# Reading an Antibody Interface with a MazG Domain Protein

The target is an NTP pyrophosphohydrolase MazG putative catalytic core domain-containing protein from Nostocaceae.

Target sequence: MTPVVKPSSWLEKGIQLKKVNNINLFKITDELSDRMQELVDKKTADSQTPEEEAELEAIGELVIIVTYINGMIANEARESNEPGNRDMGIDRN

Starting antibody Fv: VH: EVTLKESGPALVKPTQTLTLTCTFSGFSLSTSGISVGWIRQPPGKALEWLANIFSSDAKAYNPSLKNRLTISKDTSKNQVVLTMTNMDPVDTATYYCARIYKAYFDVWGQGTMVTVSS VL: DIQMTQSPSSLSASVGDRVTITCLASEDIDFALAWYQQKPGKAPKLLIYAAFMTESGVPSRFSGSGSGTDYTLTISSLQPEDFATYYCQQLFLYGLTFGGGTKVEIK

The site is mostly helical, spanning target residues from Ser33 to Thr44 and from Leu56 to Arg78. Strands contribute Lys18 and Leu25 through Ile28.

Antibody residues carry H: for the heavy chain or L: for the light chain, and unprefixed residues belong to the target. Numbering is sequential along each chain. Each step is compared with the baseline, the best design so far. Every structure and outcome here is a computational prediction, with no measurement behind it.

## 1. L:A50I

Problem: What happens when L:A50I puts a larger, branched side chain in CDR-L2?

Solution: The design ranks about the same, and the baseline stands. L:Ala50 touches Val63, while isoleucine also reaches Gly60 and Ile64. The pose shifts and L:Met53 loses Gly60, so gains and losses may cancel.

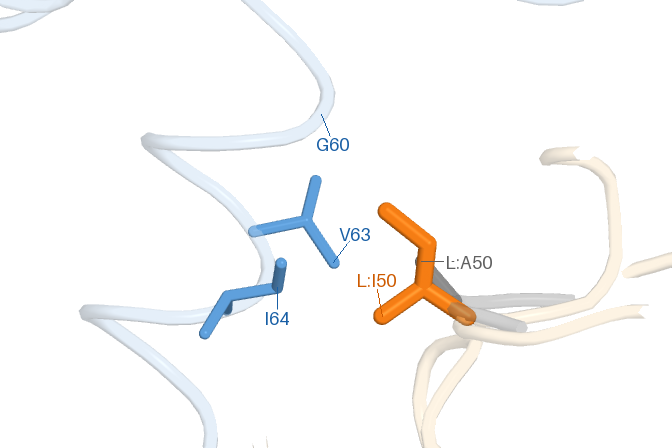
L:A50I near Gly60, Val63 and Ile64, with the old side chain gray, the new one orange and target residues blue. Only one of the repeated predictions is pictured each time, with dashes for its possible hydrogen bonds; a bond that most other predictions lack is treated as absent in the text.

## 2. L:Ala50 retained, H:A103V

Problem: How does H:A103V, which adds two methyl groups in CDR-H3, fare?

Solution: It ranks higher and becomes the baseline. The alanine has no stable partner, whereas valine rests against Thr67 and Tyr68. The pose adjusts, and L:Met53 meets Glu57. A compact hydrophobic group probably helps by covering unused helix surface.

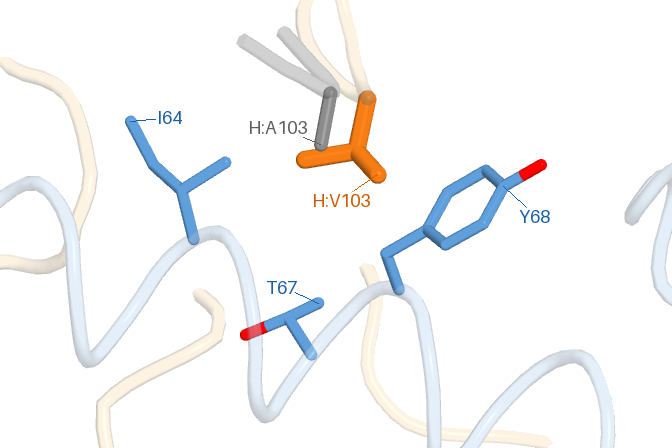
H:A103V beside target Ile64, Thr67 and Tyr68.

## 3. L:D30M

Problem: L:D30M exchanges a CDR-L1 acid for a flexible, nonpolar residue. What follows?

Solution: The variant ranks lower and is set aside. L:Asp30 lies against Lys27 and Ile28 and hydrogen-bonds to the Ile28 backbone. Methionine keeps only Lys27. Gains elsewhere, including a salt bridge from L:Asp28 to Lys18, apparently cannot replace that hold on the strand.

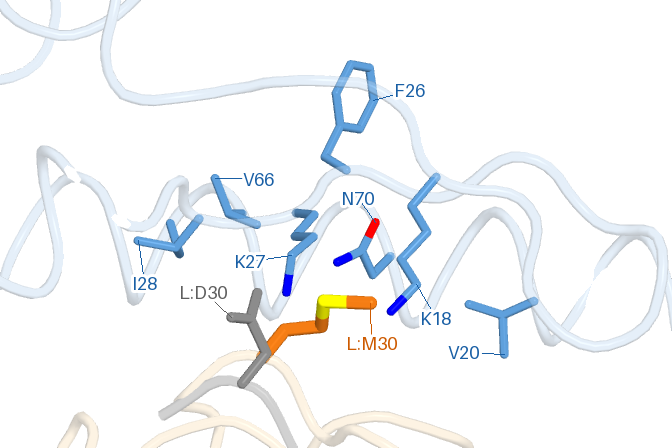
L:D30M with target Lys18, Phe26, Lys27 and Ile28.

## 4. H:A58W

Problem: Where does a design rank with the bulky ring of H:A58W in CDR-H2?

Solution: About level, so alanine stays. It only grazes Asp91, while tryptophan contacts both Asn75 and Asp91 in a shifted pose. These polar partners may offer little reward for a large hydrophobic ring.

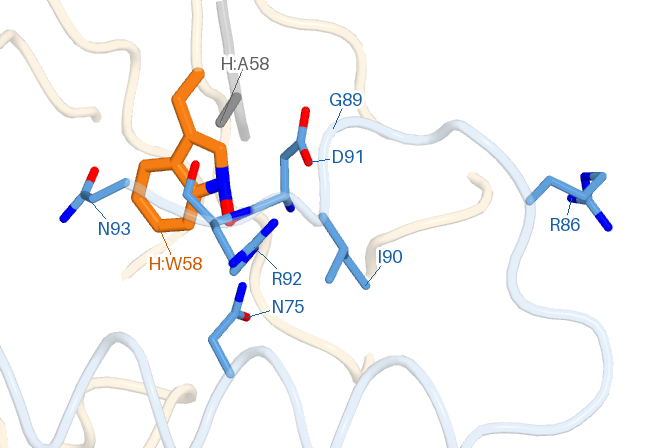
H:A58W among target Asn75, Arg86, Ile90 and Asp91.

## 5. L:T54G

Problem: What is the effect of removing a CDR-L2 side chain with L:T54G?

Solution: The rank hardly moves, and the baseline is kept. Threonine just brushes Lys43, and glycine makes no lasting contact, which suggests that this position contributes little.

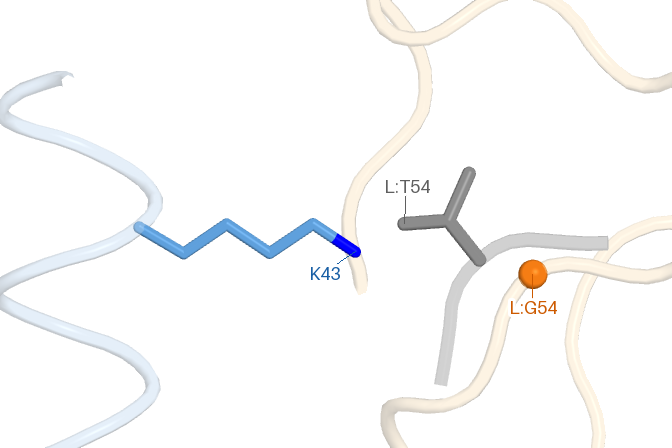
L:T54G near target Lys43.

## 6. L:D30P

Problem: How does CDR-L1 respond to the rigid proline of L:D30P?

Solution: The design ranks lower, and aspartate remains. Proline touches Lys27 but gives up both the packing and the hydrogen bond with Ile28, although L:Phe92 gains Lys27 and Asn70. Two very different replacements now share this loss, making it a likely cause.

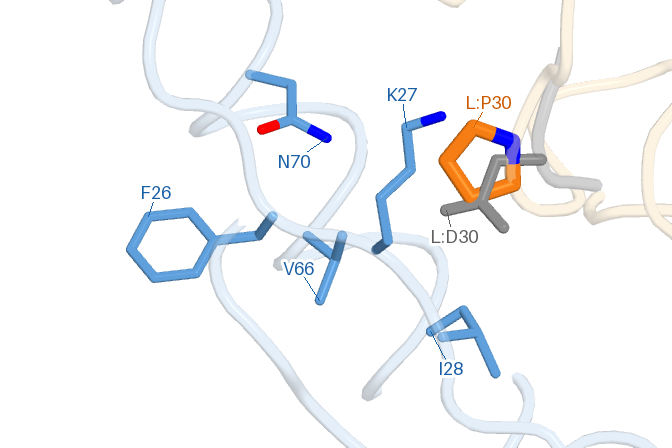
L:D30P beside target Phe26, Lys27 and Ile28.

## 7. L:A50D

Problem: L:A50D brings a negative charge into CDR-L2. How does it compare?

Solution: It ranks alongside the baseline and is not carried forward. Like isoleucine, aspartate adds Gly60 and Ile64 to the Val63 contact. Opposite chemistries give the same result, so these extra contacts seem to matter little.

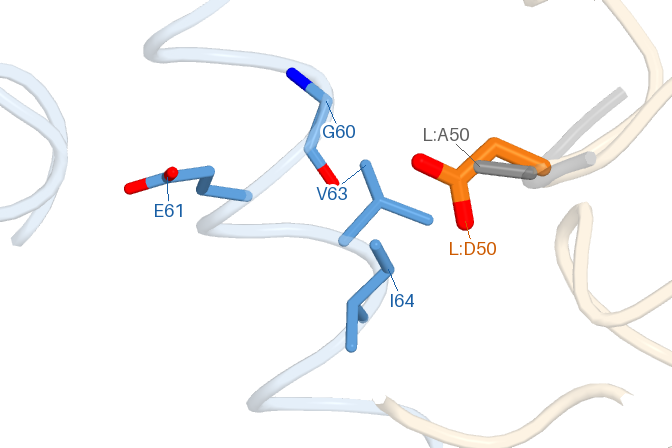
L:A50D with target Gly60, Glu61, Val63 and Ile64.

## 8. H:S56N and L:F92V

Problem: What comes of pairing H:S56N in CDR-H2 with L:F92V in CDR-L3?

Solution: The ranking is essentially unchanged, and neither is kept. The heavy-chain mutation trades a glancing contact with Asn93 for one with Arg92. Valine loses the contact that L:Phe92 makes with Leu25, and L:Met53 leaves Glu57. Neither position looks decisive, though opposing effects could be hidden in the pair.

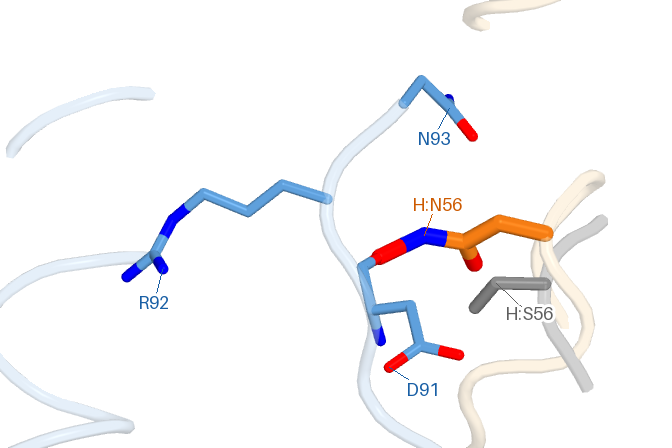
H:S56N near target Asp91, Arg92 and Asn93.

## 9. H:Y61H

Problem: H:Y61H swaps one CDR-H2 ring for a smaller one. What is the result?

Solution: The design ranks higher and is the new baseline. Tyrosine only skims Arg86 and Asp87, whereas histidine sits against Asp87 and hydrogen-bonds to it, a natural pairing of ring NH and carboxylate.

The pose also moves. L:Leu91 reaches Thr67, and L:Leu93 gains Asn70 and a backbone hydrogen bond to Arg78, while L:Tyr94 loses Arg78. The benefit may come partly from this reseating of CDR-L3.

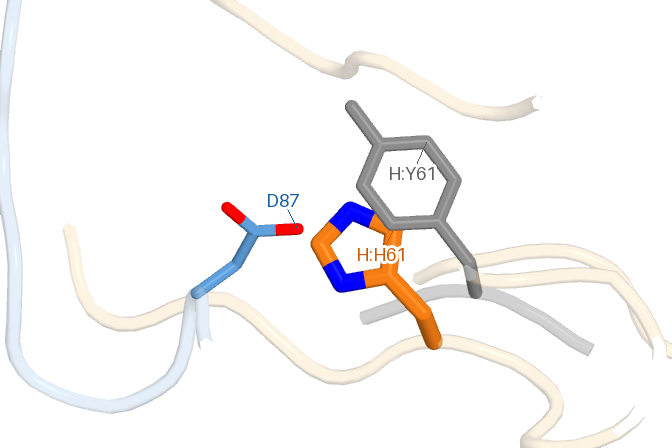
H:Y61H beside target Asp87.

## 10. L:F52Y and L:L93F

Problem: How do an added hydroxyl in CDR-L2, L:F52Y, and an added ring in CDR-L3, L:L93F, fare together?

Solution: They rank lower and are dropped. L:Tyr52 keeps Met36 and Val40 and adds a hydrogen bond to Gln37. L:Phe93 keeps Leu25 and Ala74 and gains Ile23, but loses Asn70 and the bond to Arg78. The H:His61 hydrogen bond and the contact of L:Leu91 with Thr67 also disappear. This pair alone cannot show which mutation is responsible.

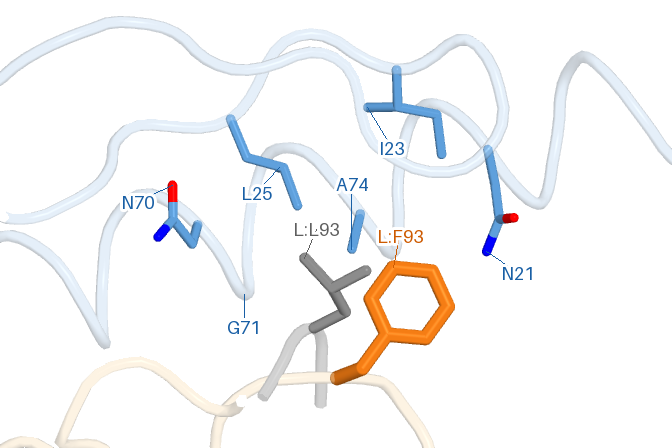
L:L93F among target Ile23, Leu25, Asn70 and Ala74.

## 11. L:L93Y

Problem: What does tyrosine do at that CDR-L3 position, as the single mutation L:L93Y?

Solution: It ranks lower, so leucine stays. Tyrosine retains Ala74 but loses Leu25, Asn70 and the bond to Arg78. The pose shifts, with the same losses at H:His61 and L:Leu91 as in step 10. Aromatic rings probably fit this space less well than a branched aliphatic chain.

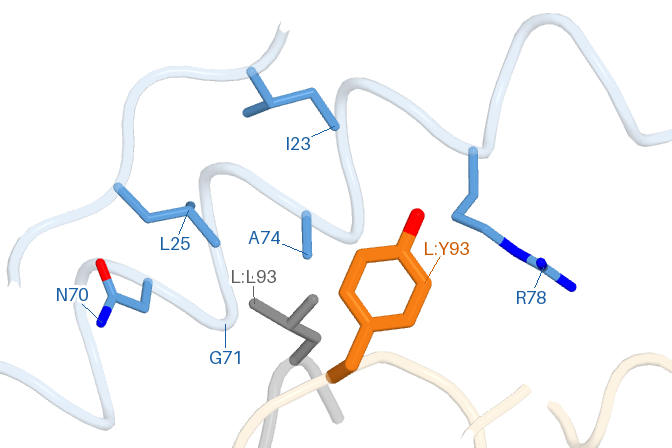
L:L93Y with target Leu25, Asn70, Ala74 and Arg78.

## 12. H:H61G and L:D28E

Problem: H:H61G removes a CDR-H2 ring while L:D28E lengthens a CDR-L1 acid. Where does the pair land?

Solution: It ranks lower than the baseline, which stands. Glycine loses Asp87, while glutamate preserves the salt bridge to Lys27. In the altered pose, L:Asp30 loses its own bridge to Lys27, L:Leu91 leaves Thr67 and L:Leu93 leaves Asn70. Much of step 9 is undone, but either mutation could contribute.

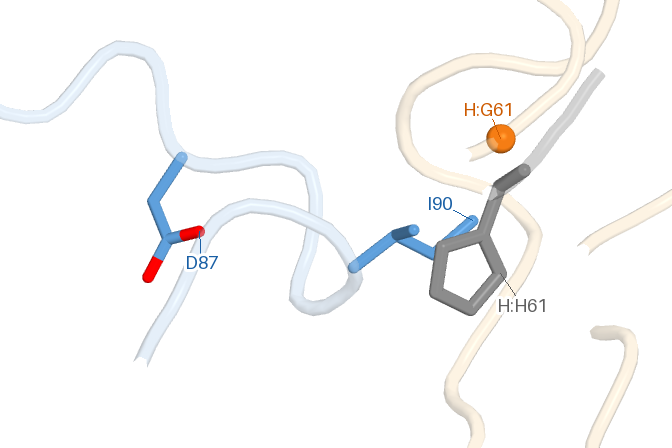
H:H61G near target Asp87 and Ile90.

## 13. H:A60F and L:F31N

Problem: What if CDR-H2 gains a phenylalanine through H:A60F and CDR-L1 gives one up through L:F31N?

Solution: The design ranks far lower and is discarded. H:Phe60 settles against Asn75, which alanine scarcely reaches. However, L:Phe31 spans Ile28, Ser33 and Met36, and asparagine keeps only Ile28. The H:His61 hydrogen bond, the L:Asp30 salt bridge and the L:Leu91 contact with Thr67 go too. Losing a hydrophobic link between strand and helix is a plausible cause, though the mutations are not separated.

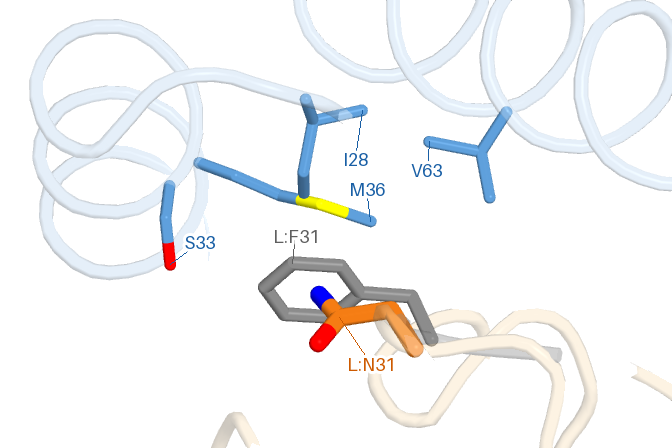
L:F31N among target Ile28, Ser33, Met36 and Val63.

## 14. H:A60F and L:Y94F

Problem: How does H:A60F fare alongside L:Y94F, which removes a hydroxyl in CDR-L3?

Solution: This pair ranks higher, and both mutations enter the baseline. H:Phe60 again meets Asn75. Where L:Tyr94 touches only Gly71, phenylalanine lies across Tyr68, Gly71 and Met72, perhaps because it has no hydroxyl to bury. The gain comes despite loss of the H:His61 hydrogen bond.

Neither mutation can take sole credit. Still, H:A60F appears in both pairs, which points to L:F31N as the likelier liability in step 13.

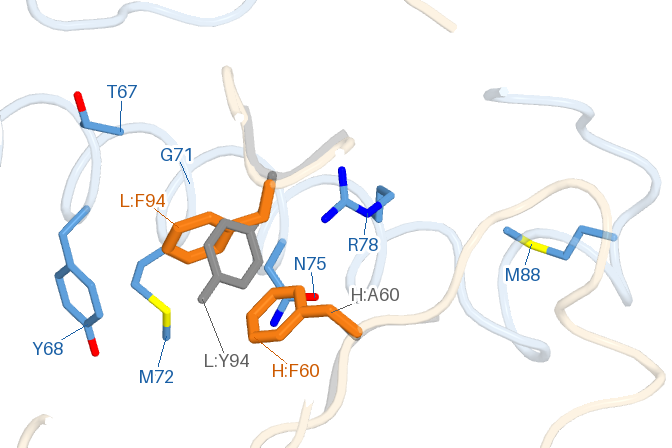
L:Y94F and H:A60F with target Tyr68, Gly71, Met72 and Asn75.

## 15. L:D30N

Problem: L:D30N keeps the shape of this CDR-L1 residue and removes its charge. What happens?

Solution: The rank holds about steady, and aspartate is retained. Asparagine loses the Lys27 salt bridge but still touches that residue, and it hydrogen-bonds to the backbones of Phe26 and Ile28. Set beside methionine and proline, this suggests that backbone bonding matters more here than charge.

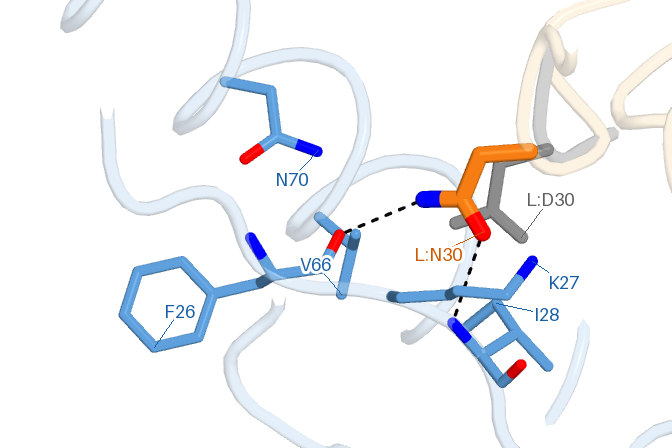
L:D30N beside target Phe26, Lys27 and Ile28.

## 16. L:A50M

Problem: What does the long, flexible side chain of L:A50M do in CDR-L2?

Solution: The variant ranks lower, leaving alanine in place. Methionine adds Ile64 to Val63, and H:Val103 and H:Tyr104 gain Thr67 and Ile64 respectively, but L:Leu91 loses Thr67. The contacts do not clearly explain the drop. Isoleucine and aspartate are tolerated on earlier baselines, so either length or the changed surroundings may matter.

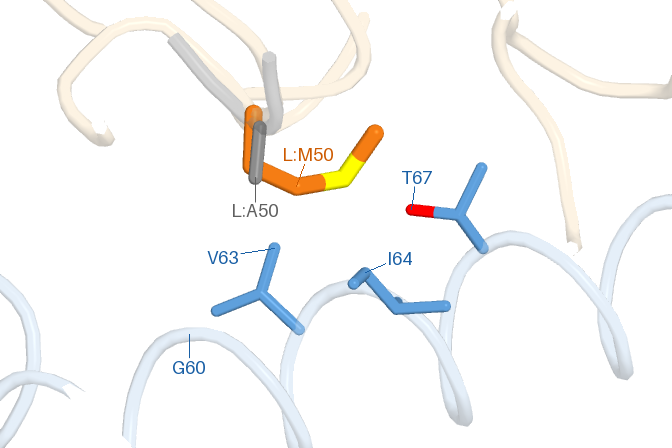
L:A50M near target Gly60, Val63, Ile64 and Thr67.

## 17. L:F94K

Problem: How does the design respond when L:F94K puts a positive charge in CDR-L3?

Solution: It ranks far lower, and phenylalanine stays. The packing against Tyr68, Gly71 and Met72 vanishes, leaving only a faint contact with Arg78. Lysine probably suffers both from being costly to bury and from lying near another positive charge.

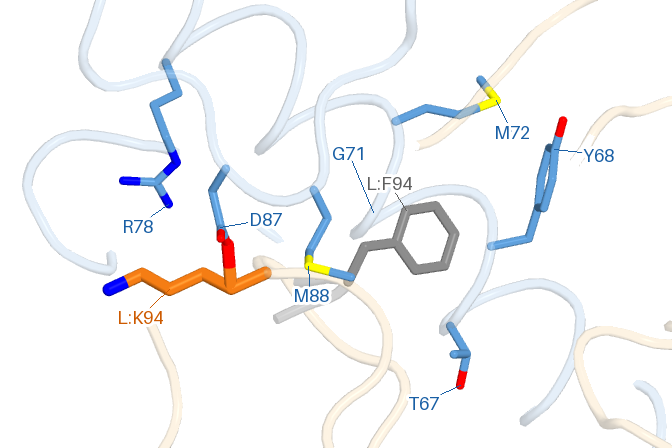
L:F94K with target Tyr68, Gly71, Met72 and Arg78.

## The resulting design

The best design is that of step 14, carrying H:A60F, H:Y61H, H:A103V and L:Y94F. It ranks far higher than the start, and its interface is predicted with confidence.

Final sequence: VH: EVTLKESGPALVKPTQTLTLTCTFSGFSLSTSGISVGWIRQPPGKALEWLANIFSSDAKFHNPSLKNRLTISKDTSKNQVVLTMTNMDPVDTATYYCARIYKVYFDVWGQGTMVTVSS VL: DIQMTQSPSSLSASVGDRVTITCLASEDIDFALAWYQQKPGKAPKLLIYAAFMTESGVPSRFSGSGSGTDYTLTISSLQPEDFATYYCQQLFLFGLTFGGGTKVEIK

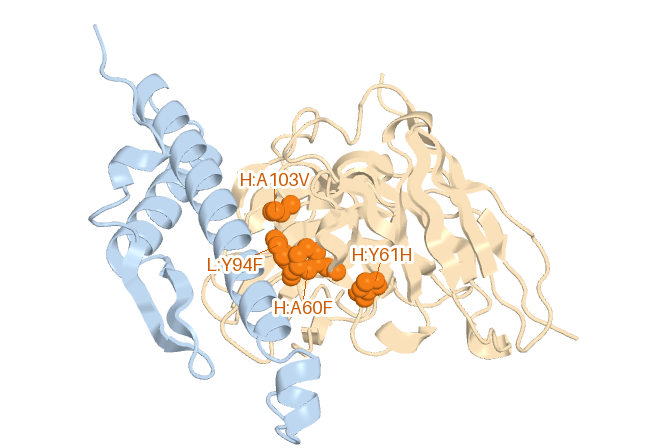
The whole final complex, with the target pale blue, the binder pale orange and side chains that differ from the start as orange spheres.

## What this target wants from a binder

The predictions favor well-fitted hydrophobic side chains along the helix from Thr67 to Ala74: valine at H:103, leucines at L:91 and L:93, and phenylalanine at L:94. They also appear to favor phenylalanine at L:31, between Ile28 and Met36. At the strand, they prefer a short polar residue at L:30, aspartate or asparagine, that can hydrogen-bond to the Ile28 backbone.

In CDR-H2, histidine is favored at H:61, although its bond to Asp87 does not persist, and H:Phe60 is supported only in combination with L:Phe94. Salt bridges from H:Lys102 to Glu61 and from L:Asp28 to Lys18 and Lys27 add to the modelled interface, as does helix packing by L:Phe52 and L:Met53, but their individual worth is untested.

The predictions disfavor lysine at L:94, aromatic rings at L:93, methionine or proline at L:30, methionine at L:50 and probably asparagine at L:31. Extra contact at L:50 or H:58 brings no predicted gain in binding.